User: A tyrosine sits among leucines on a helix of my target, an excisionase family DNA-binding protein from Nocardia.

The target sequence is: MNDKQLYEVLLRLDAAPTISVDDFALLVGIGRSTAYAAIAAGEVPSVRVGRRVRVPSAWVQSQLHRDGRQSDSQSVDRS

The starting nanobody is: QVKLQESGGGLVQPGESLTLSCAVSVRVSDLRVSGWYRQAPGKQREMVASIFRNGITLYLDSVKGRFTVSRDNTKNTVKLQMNSLKPEDTAIYYCNAVVRRRGVNYEYWGQGTQVTVSS

This is the structural model for those sequences.
């Protein structure tokens, strides 16, 4: 179940210019409320698409590959 | 039409290793995701290992630490190194890949290669 969710999030990350806050939260292994708080604090960039808040995929990709390697985030590790 | 051809299956003893290879008819760098699924008799097919375009990998919990998925851009293959094989790893292993063509994602499967680990 968790592996299937991560698989689909990673496909969306590759395909789309933005991802949902829920997808971002799952990918980095934090709760939804924590992700929204980080956005409100300006720690995570966001864009508004209609009434929805989204996270730029390019930024997420840069965080996952900061040193040219896969990060230690639980959301990108095996499940 | 993307073609995937597996090789490297066989019969091995517990604790031994096998390397599976999947020859791909398009550039492996064009695959959004590729990897390996397996299906044992009477069971549902399950994802074993996947490697995404950005290099991130996912593994089934029971194979983590024993199996490694990789891409070889020079040989244009997707590989699965399987170490410390156990009888419960016995299955048909399928290569799988997703590509995008004209805005649509297409999923492709190989024909499968048998891996048997004696009990």

Numbering runs sequentially along each chain, not by an antibody scheme. How do the two meet?

Model: All structures and outcomes here are computed, and none is confirmed by experiment. The binder's CDR1 and CDR2 loops lie against the target helix carrying Tyr7, Leu10, Leu11 and Asp14, and CDR2 also reaches Gln61, Leu64 and His65 on another helix. Each trial mutates the binder and is compared with the best design so far.

User: What's the binding verdict on p.Asn54Ser, in CDR2?

Model: Unfavorable: weaker predicted binding. Asparagine hydrogen-bonds to target Gln61, and the shorter serine touches it without making that bond. The binder also shifts, breaking the salt bridge from its Arg53 to target Asp14. The starting design stays.

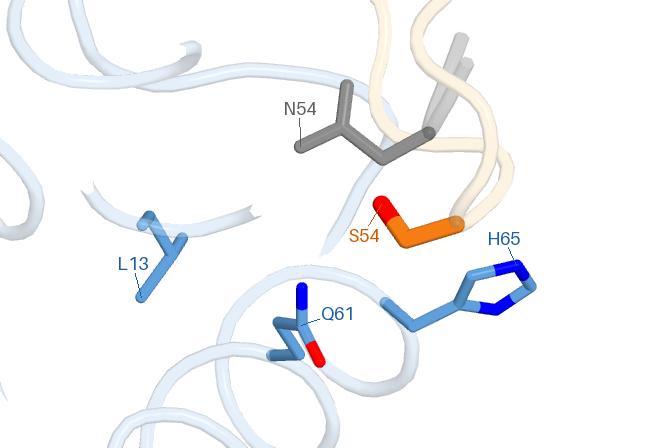
The p.Asn54Ser site with target Leu13, Gln61 and His65, with the old side chain gray, the new one orange and target residues blue. Dashes in these pictures mark polar contacts in a single prediction; the text goes by what most predictions agree on, which may be fewer bonds.

User: Tighter or looser binding after p.Tyr106Lys, in CDR3?

Model: Tighter, the predictions say, making this the best design so far. Neither side chain touches the target steadily, so although the binder repositions, the contacts don't explain the gain.

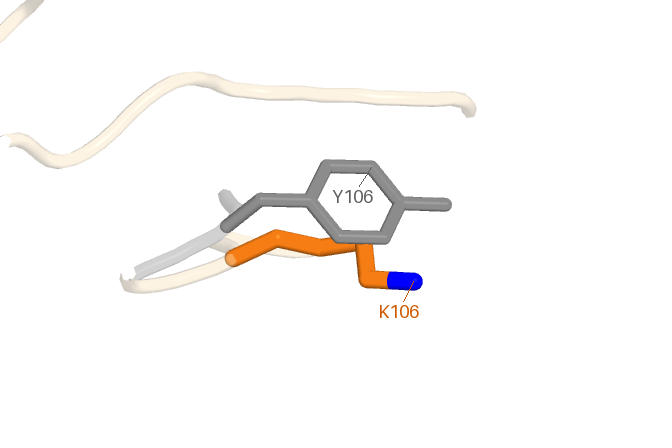
The p.Tyr106Lys site, with no target residue close enough to draw.

User: Is p.Ile56Tyr, in CDR2, likely to make the binder stickier toward the target?

Model: No, predicted binding is about unchanged. Both side chains rest against target Leu10 and Leu64. Tyrosine adds hydrogen bonds to target Ser71, but these bring no evident benefit, and isoleucine stays.

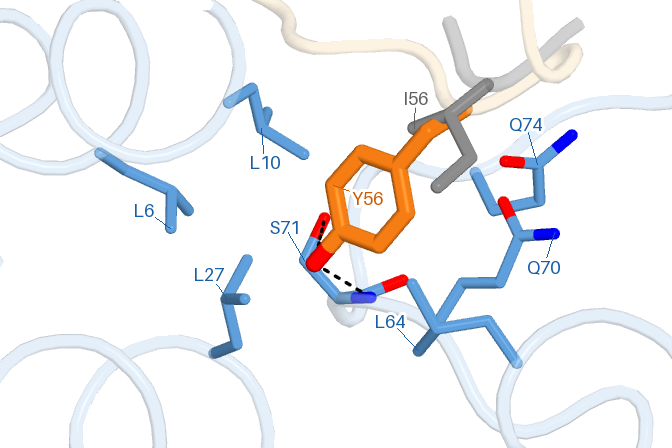
The p.Ile56Tyr site amid target residues including Leu10, Leu64 and Ser71.

User: What's p.Arg32Tyr, in CDR1, likely to do to binding?

Model: Diminish it sharply, by prediction. Arginine forms a salt bridge with target Asp14, which neutral tyrosine cannot do. The variant has no reliable placement on the target, so the lost charge pairing is only an inferred cause.

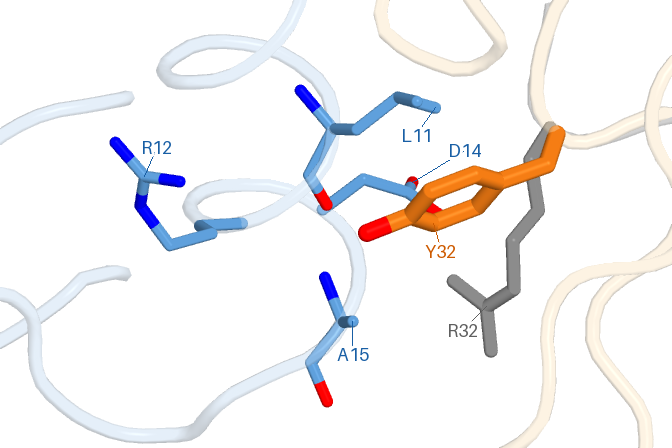
The p.Arg32Tyr variant laid onto the earlier pose, beside target Leu11, Arg12, Asp14 and Ala15.

User: What's the verdict on p.Asn54Leu?

Model: Very unfavorable: much weaker predicted binding, with no dependable arrangement of the complex. Leucine is close to asparagine in size but cannot hydrogen-bond to target Gln61. Together with the serine result, that suggests the amide matters here.

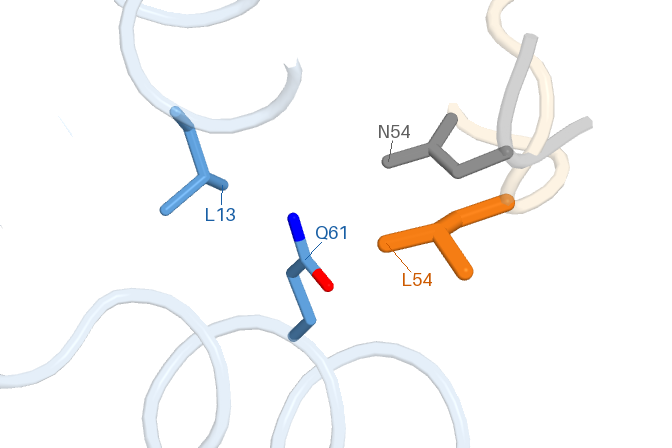
The p.Asn54Leu site near target Leu13 and Gln61.

User: Tighter or looser with p.Arg32Lys and p.Val33Ala in CDR1, plus p.Val99Ile and p.Lys106Glu in CDR3?

Model: Looser, as modelled, so the set is dropped. Lys32 keeps the salt bridge to target Asp14, while Ala33 holds target Tyr7 but gives up Leu11. Neither CDR3 position makes steady contact, before or after. The binder shifts and its Asn54 leaves target Gln61, but no single mutation can be blamed.

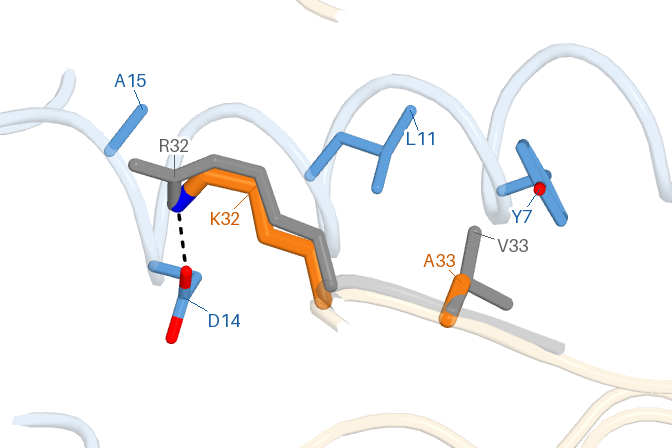
The p.Arg32Lys and p.Val33Ala sites with target Tyr7, Leu11, Asp14 and Ala15.

User: Is p.Val33Ala alone likely to make the binder stickier?

Model: Yes, it is predicted to be stickier and becomes the best design so far. Valine touches target Tyr7 and Leu11, alanine only Tyr7. The smaller side chain may let the binder settle differently, since its framework Met47 now meets target Asp3 and its Thr57 meets target Ser73. The previous setback therefore probably arises from the other mutations or from the combination.

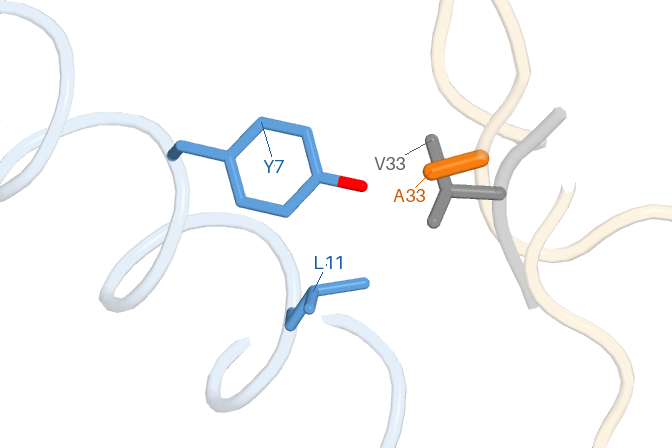
The p.Val33Ala site beside target Tyr7 and Leu11.

User: What are p.Asp30Ser in CDR1 and p.Ile56Tyr, p.Leu58Ile and p.Tyr59His in CDR2 likely to do together?

Model: Enhance predicted binding, and all four join the best design so far. Ile58 keeps leucine's contacts with target Leu6, Tyr7 and Leu10 and adds Asp3. Tyr56 still covers target Leu10 and Leu64, but drops Gln74 and Val76. Position 30 has no steady contact either way, and position 59 only grazes the target. Binder Met47 also gains target Tyr7. Closer packing along the helix is a plausible reason, though the credit belongs to the group.

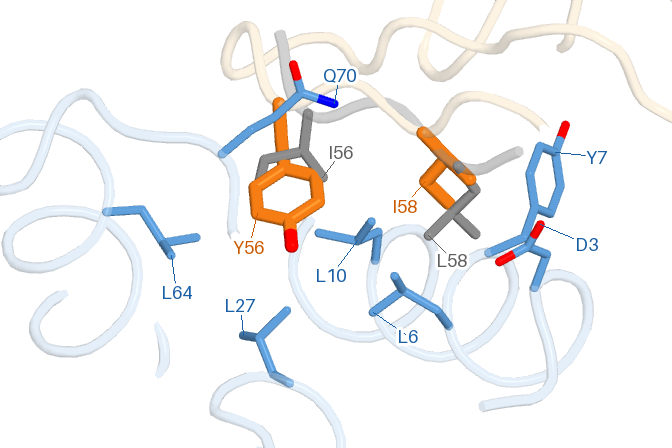
The p.Leu58Ile and p.Ile56Tyr sites with target residues including Asp3, Leu6, Tyr7, Leu10 and Leu64.

User: What's the binding verdict on p.Ile58Pro?

Model: Strongly unfavorable: far weaker predicted binding. Isoleucine spans target Asp3, Leu6, Tyr7 and Leu10, whereas proline retains only Leu10. Binder Met47 loses target Tyr7, and binder Asn54 loses target Gln61. Proline's compact ring probably covers too little of the helix, and it may distort the binder's backbone too.

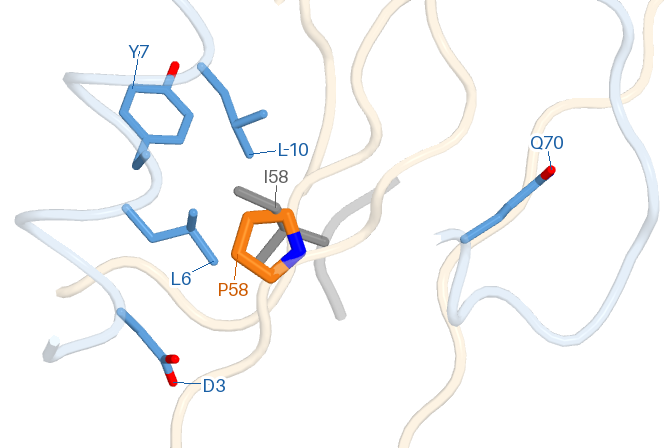
The p.Ile58Pro site with target Asp3, Leu6, Tyr7, Leu10 and Gln70.

User: Tighter or looser after p.Ser50Thr, in CDR2?

Model: Neither, really, in the predictions. Both small side chains sit against target Tyr7, so an extra methyl group seems to fit. Elsewhere the binder gains contacts with target Arg69 and Ser71 and loses one between its Met47 and target Asp3. Serine stays.

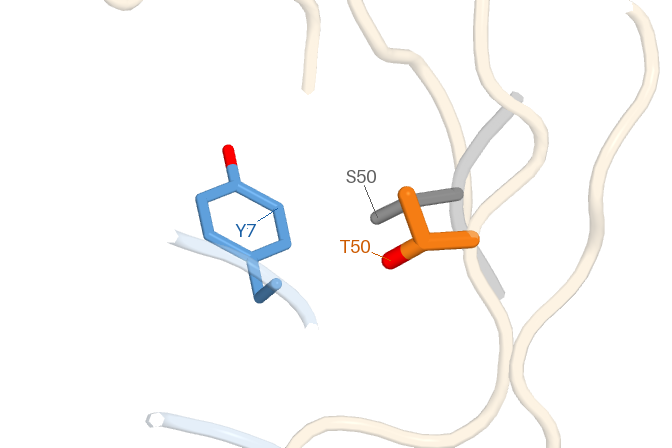
The p.Ser50Thr site next to target Tyr7.

User: Are p.Arg32Ile, p.Arg53Asn, p.Ile58His and p.Arg100Lys together likely to make it stickier?

Model: No, it is expected to be far less sticky, and no trustworthy complex emerges. The set removes both arginines that pair with target Asp14 and puts a polar ring where Ile58 meets target Leu6, Tyr7 and Leu10. Arg100, in CDR3, merely brushes target Ala15 beforehand. Lost charge and poorer packing are both plausible causes, and this trial cannot separate them.

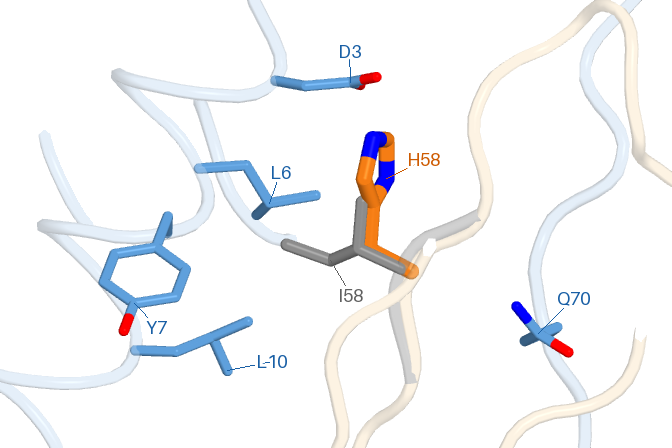
The p.Ile58His site laid onto the earlier pose, with target Asp3, Leu6, Tyr7, Leu10 and Gln70.

User: What's p.Thr57Ala, in CDR2, likely to do to binding?

Model: Diminish it, according to the predictions. Threonine hydrogen-bonds to Gln70 in a target loop, while alanine has no hydroxyl and makes no lasting contact. As the binder moves, its Asn54 leaves target Gln61 and its Ile58 leaves target Asp3. The threonine may help hold CDR2 in position.

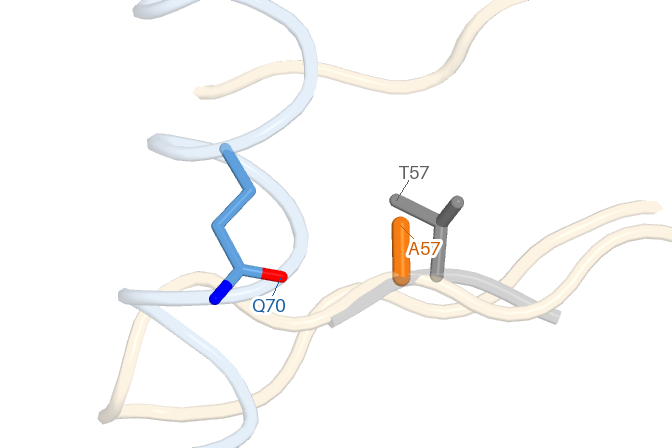
The p.Thr57Ala site beside target Gln70.

User: What's the verdict on p.Ser50Leu, p.Asn54Ser, p.Ile58Leu and p.Val98Ile combined?

Model: Very unfavorable: much weaker predicted binding, with no convincing fit to inspect. Leu50 might crowd target Tyr7, and serine at 54 gives up the target Gln61 bond when tried alone. Leucine at 58 lies along the helix in earlier designs, and Val98, in CDR3, only skims target Tyr7. Each mutation's share is unknown.

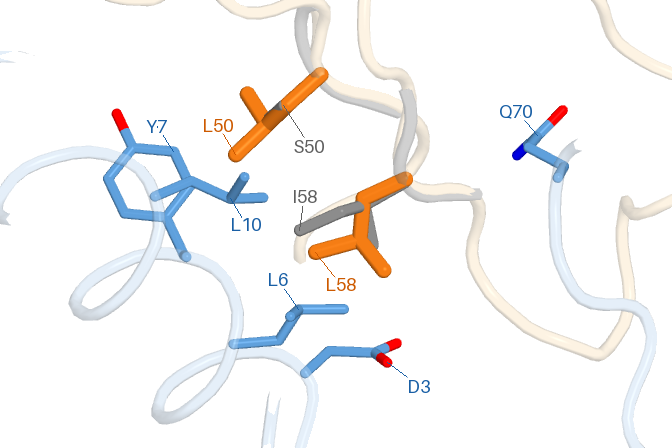
The p.Ile58Leu and p.Ser50Leu sites laid onto the earlier pose, with target residues including Leu6, Tyr7 and Leu10.

User: Tighter or looser after p.Phe52Val, in CDR2?

Model: Much looser, by prediction. The phenylalanine ring lies across target Tyr7, Leu10 and Leu11. Valine no longer reaches Leu11, and binder Met47 slips off target Asp3. Valine is hydrophobic too, but seems too small to cover this patch.

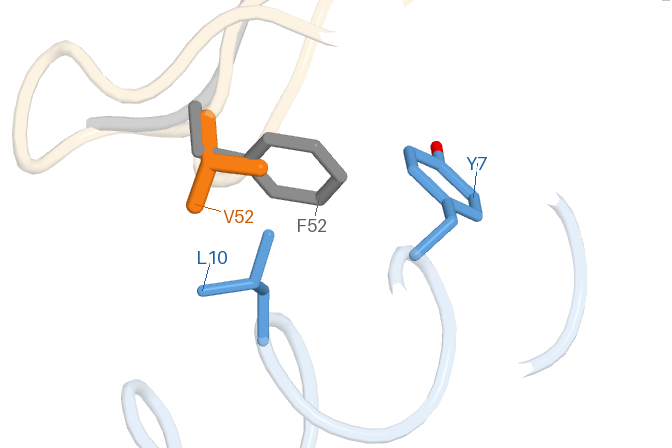
The p.Phe52Val site with target Tyr7 and Leu10, the old binder laid onto the new pose.

User: Is p.Tyr56Trp likely to make the binder stickier?

Model: No, it is predicted to be less sticky. Tryptophan keeps target Leu10 and Leu64 and adds Leu13, Leu27 and Gln61, but binder Asn54 loses its hydrogen bond to target Gln61. The larger ring may displace its neighbor, costing more than the added contact returns.

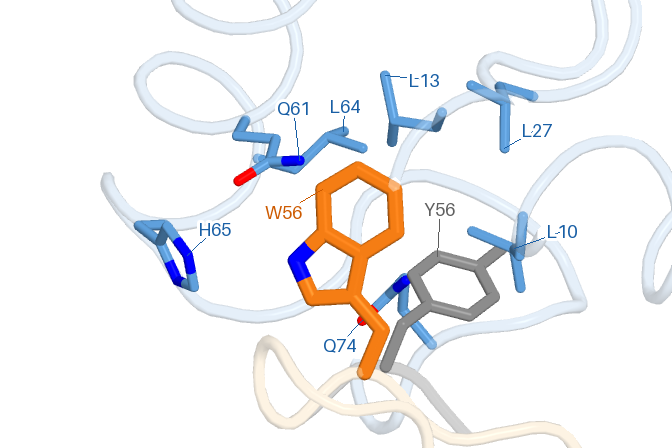
The p.Tyr56Trp site amid target residues including Leu10, Leu13, Leu27, Gln61 and Leu64.

User: What's p.Thr57Gly likely to do?

Model: Diminish predicted binding. Like alanine, glycine loses the hydrogen bond to target Gln70, and binder Ile58 again leaves target Asp3. Those shared losses suggest that threonine's side chain steadies this stretch of the binder.

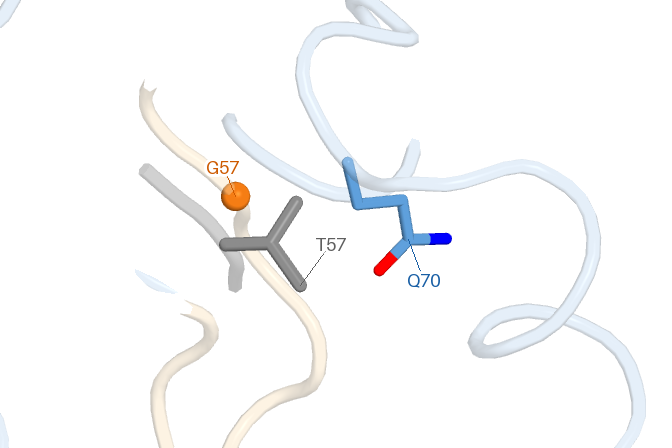
The p.Thr57Gly site beside target Gln70.

User: What's the binding verdict on p.Phe52Trp?

Model: Strongly unfavorable: far weaker predicted binding, and the binder finds no credible position. Tryptophan is aromatic but may be too bulky for the space phenylalanine fills against target Tyr7, Leu10 and Leu11. With valine also faring badly, this spot appears selective for size and shape.

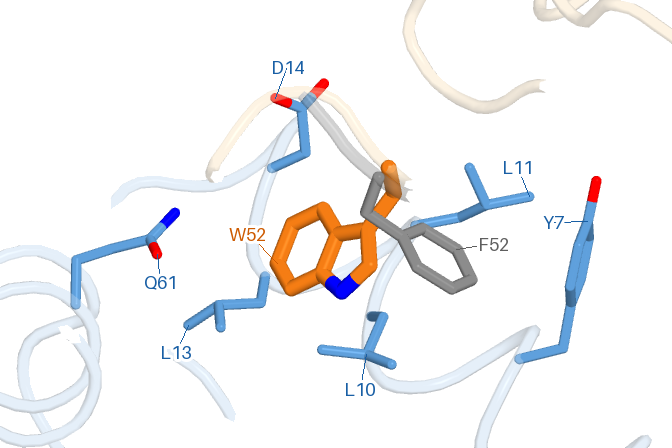
The p.Phe52Trp variant laid onto the earlier pose, with target residues including Tyr7, Leu10 and Leu11.

User: Tighter or looser with p.Ala33Val, p.Tyr56Ile, p.Ile58Leu and p.Lys106Tyr, each restoring a starting residue?

Model: Much looser, as modelled. Val33 regains target Leu11, Ile56 keeps target Leu10 and Leu64, and position 106 still has no steady contact. However, Leu58 loses target Asp3, and binder Met47 loses both Asp3 and Tyr7 on the target. The result fits the earlier separate gains at 33 and 106, though it isolates none of the four.

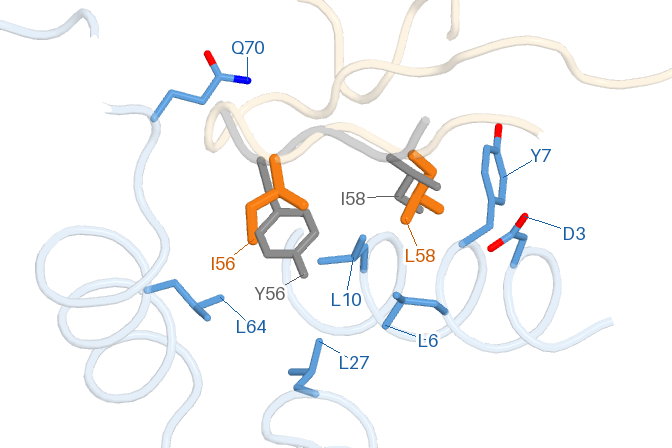
The p.Ile58Leu and p.Tyr56Ile sites with target residues including Asp3, Leu6, Tyr7, Leu10 and Leu64.

User: Is p.Tyr56Pro likely to make the binder stickier?

Model: No, it is expected to be far less sticky. Tyrosine bridges target Leu10 and Leu64, while proline touches only Leu10, and binder Asn54 no longer nestles against target Gln61. Proline probably lacks the reach to span both helices and may also constrain CDR2.

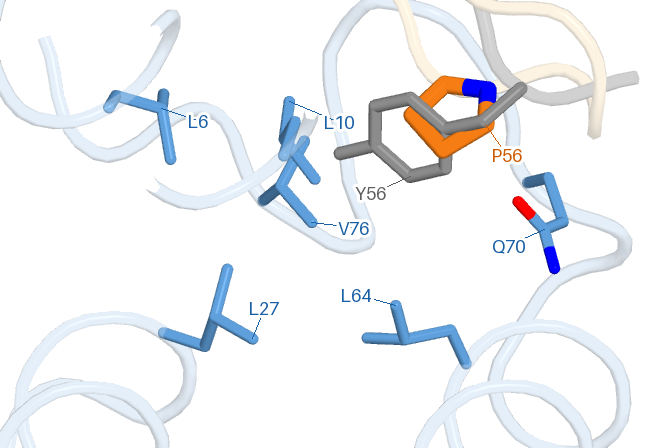
The p.Tyr56Pro site amid target residues including Leu6, Leu10, Leu27 and Leu64.

User: Which design comes out best overall?

Model: The one carrying p.Asp30Ser, p.Val33Ala, p.Ile56Tyr, p.Leu58Ile, p.Tyr59His and p.Tyr106Lys. It is predicted to bind far better than the starting design, with a confidently modelled interface.

Its sequence is: QVKLQESGGGLVQPGESLTLSCAVSVRVSSLRASGWYRQAPGKQREMVASIFRNGYTIHLDSVKGRFTVSRDNTKNTVKLQMNSLKPEDTAIYYCNAVVRRRGVNKEYWGQGTQVTVSS

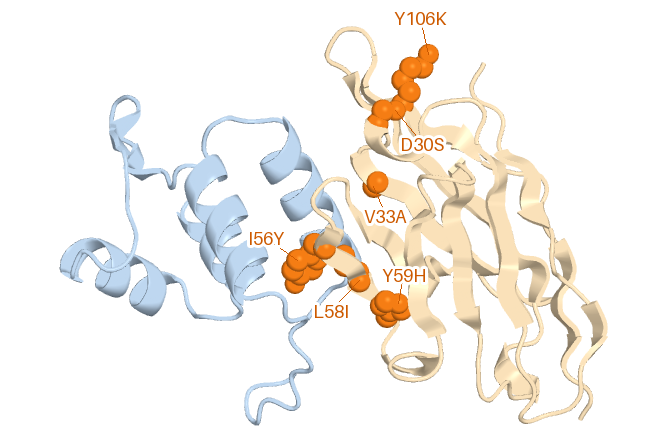
The whole final complex, with the target pale blue, the binder pale orange and side chains that differ from the start as orange spheres.

User: So what does this target want from a binder?

Model: The predictions favor a closely fitted hydrophobic surface over target Leu6, Tyr7, Leu10, Leu11 and Leu64. On the binder, that means phenylalanine at 52, an aliphatic residue such as isoleucine at 58, and tyrosine or isoleucine at 56. Small side chains suit the space beside target Tyr7, with alanine at 33 and serine or threonine at 50, and framework Met47 adds contact there.

Around that core, they favor polar partners: binder Arg32 and Arg53 for target Asp14, binder Asn54 for target Gln61, and binder Thr57 for target Gln70. Lysine is preferred to tyrosine at 106, for reasons the contacts leave open.

They argue against proline at 56 or 58, tryptophan at 52 or 56, shrinking Phe52, and removing the charge at 32 or the hydrogen-bonding side chains at 54 and 57. Extra contact alone is a poor guide, particularly when it disturbs a neighboring hydrogen bond.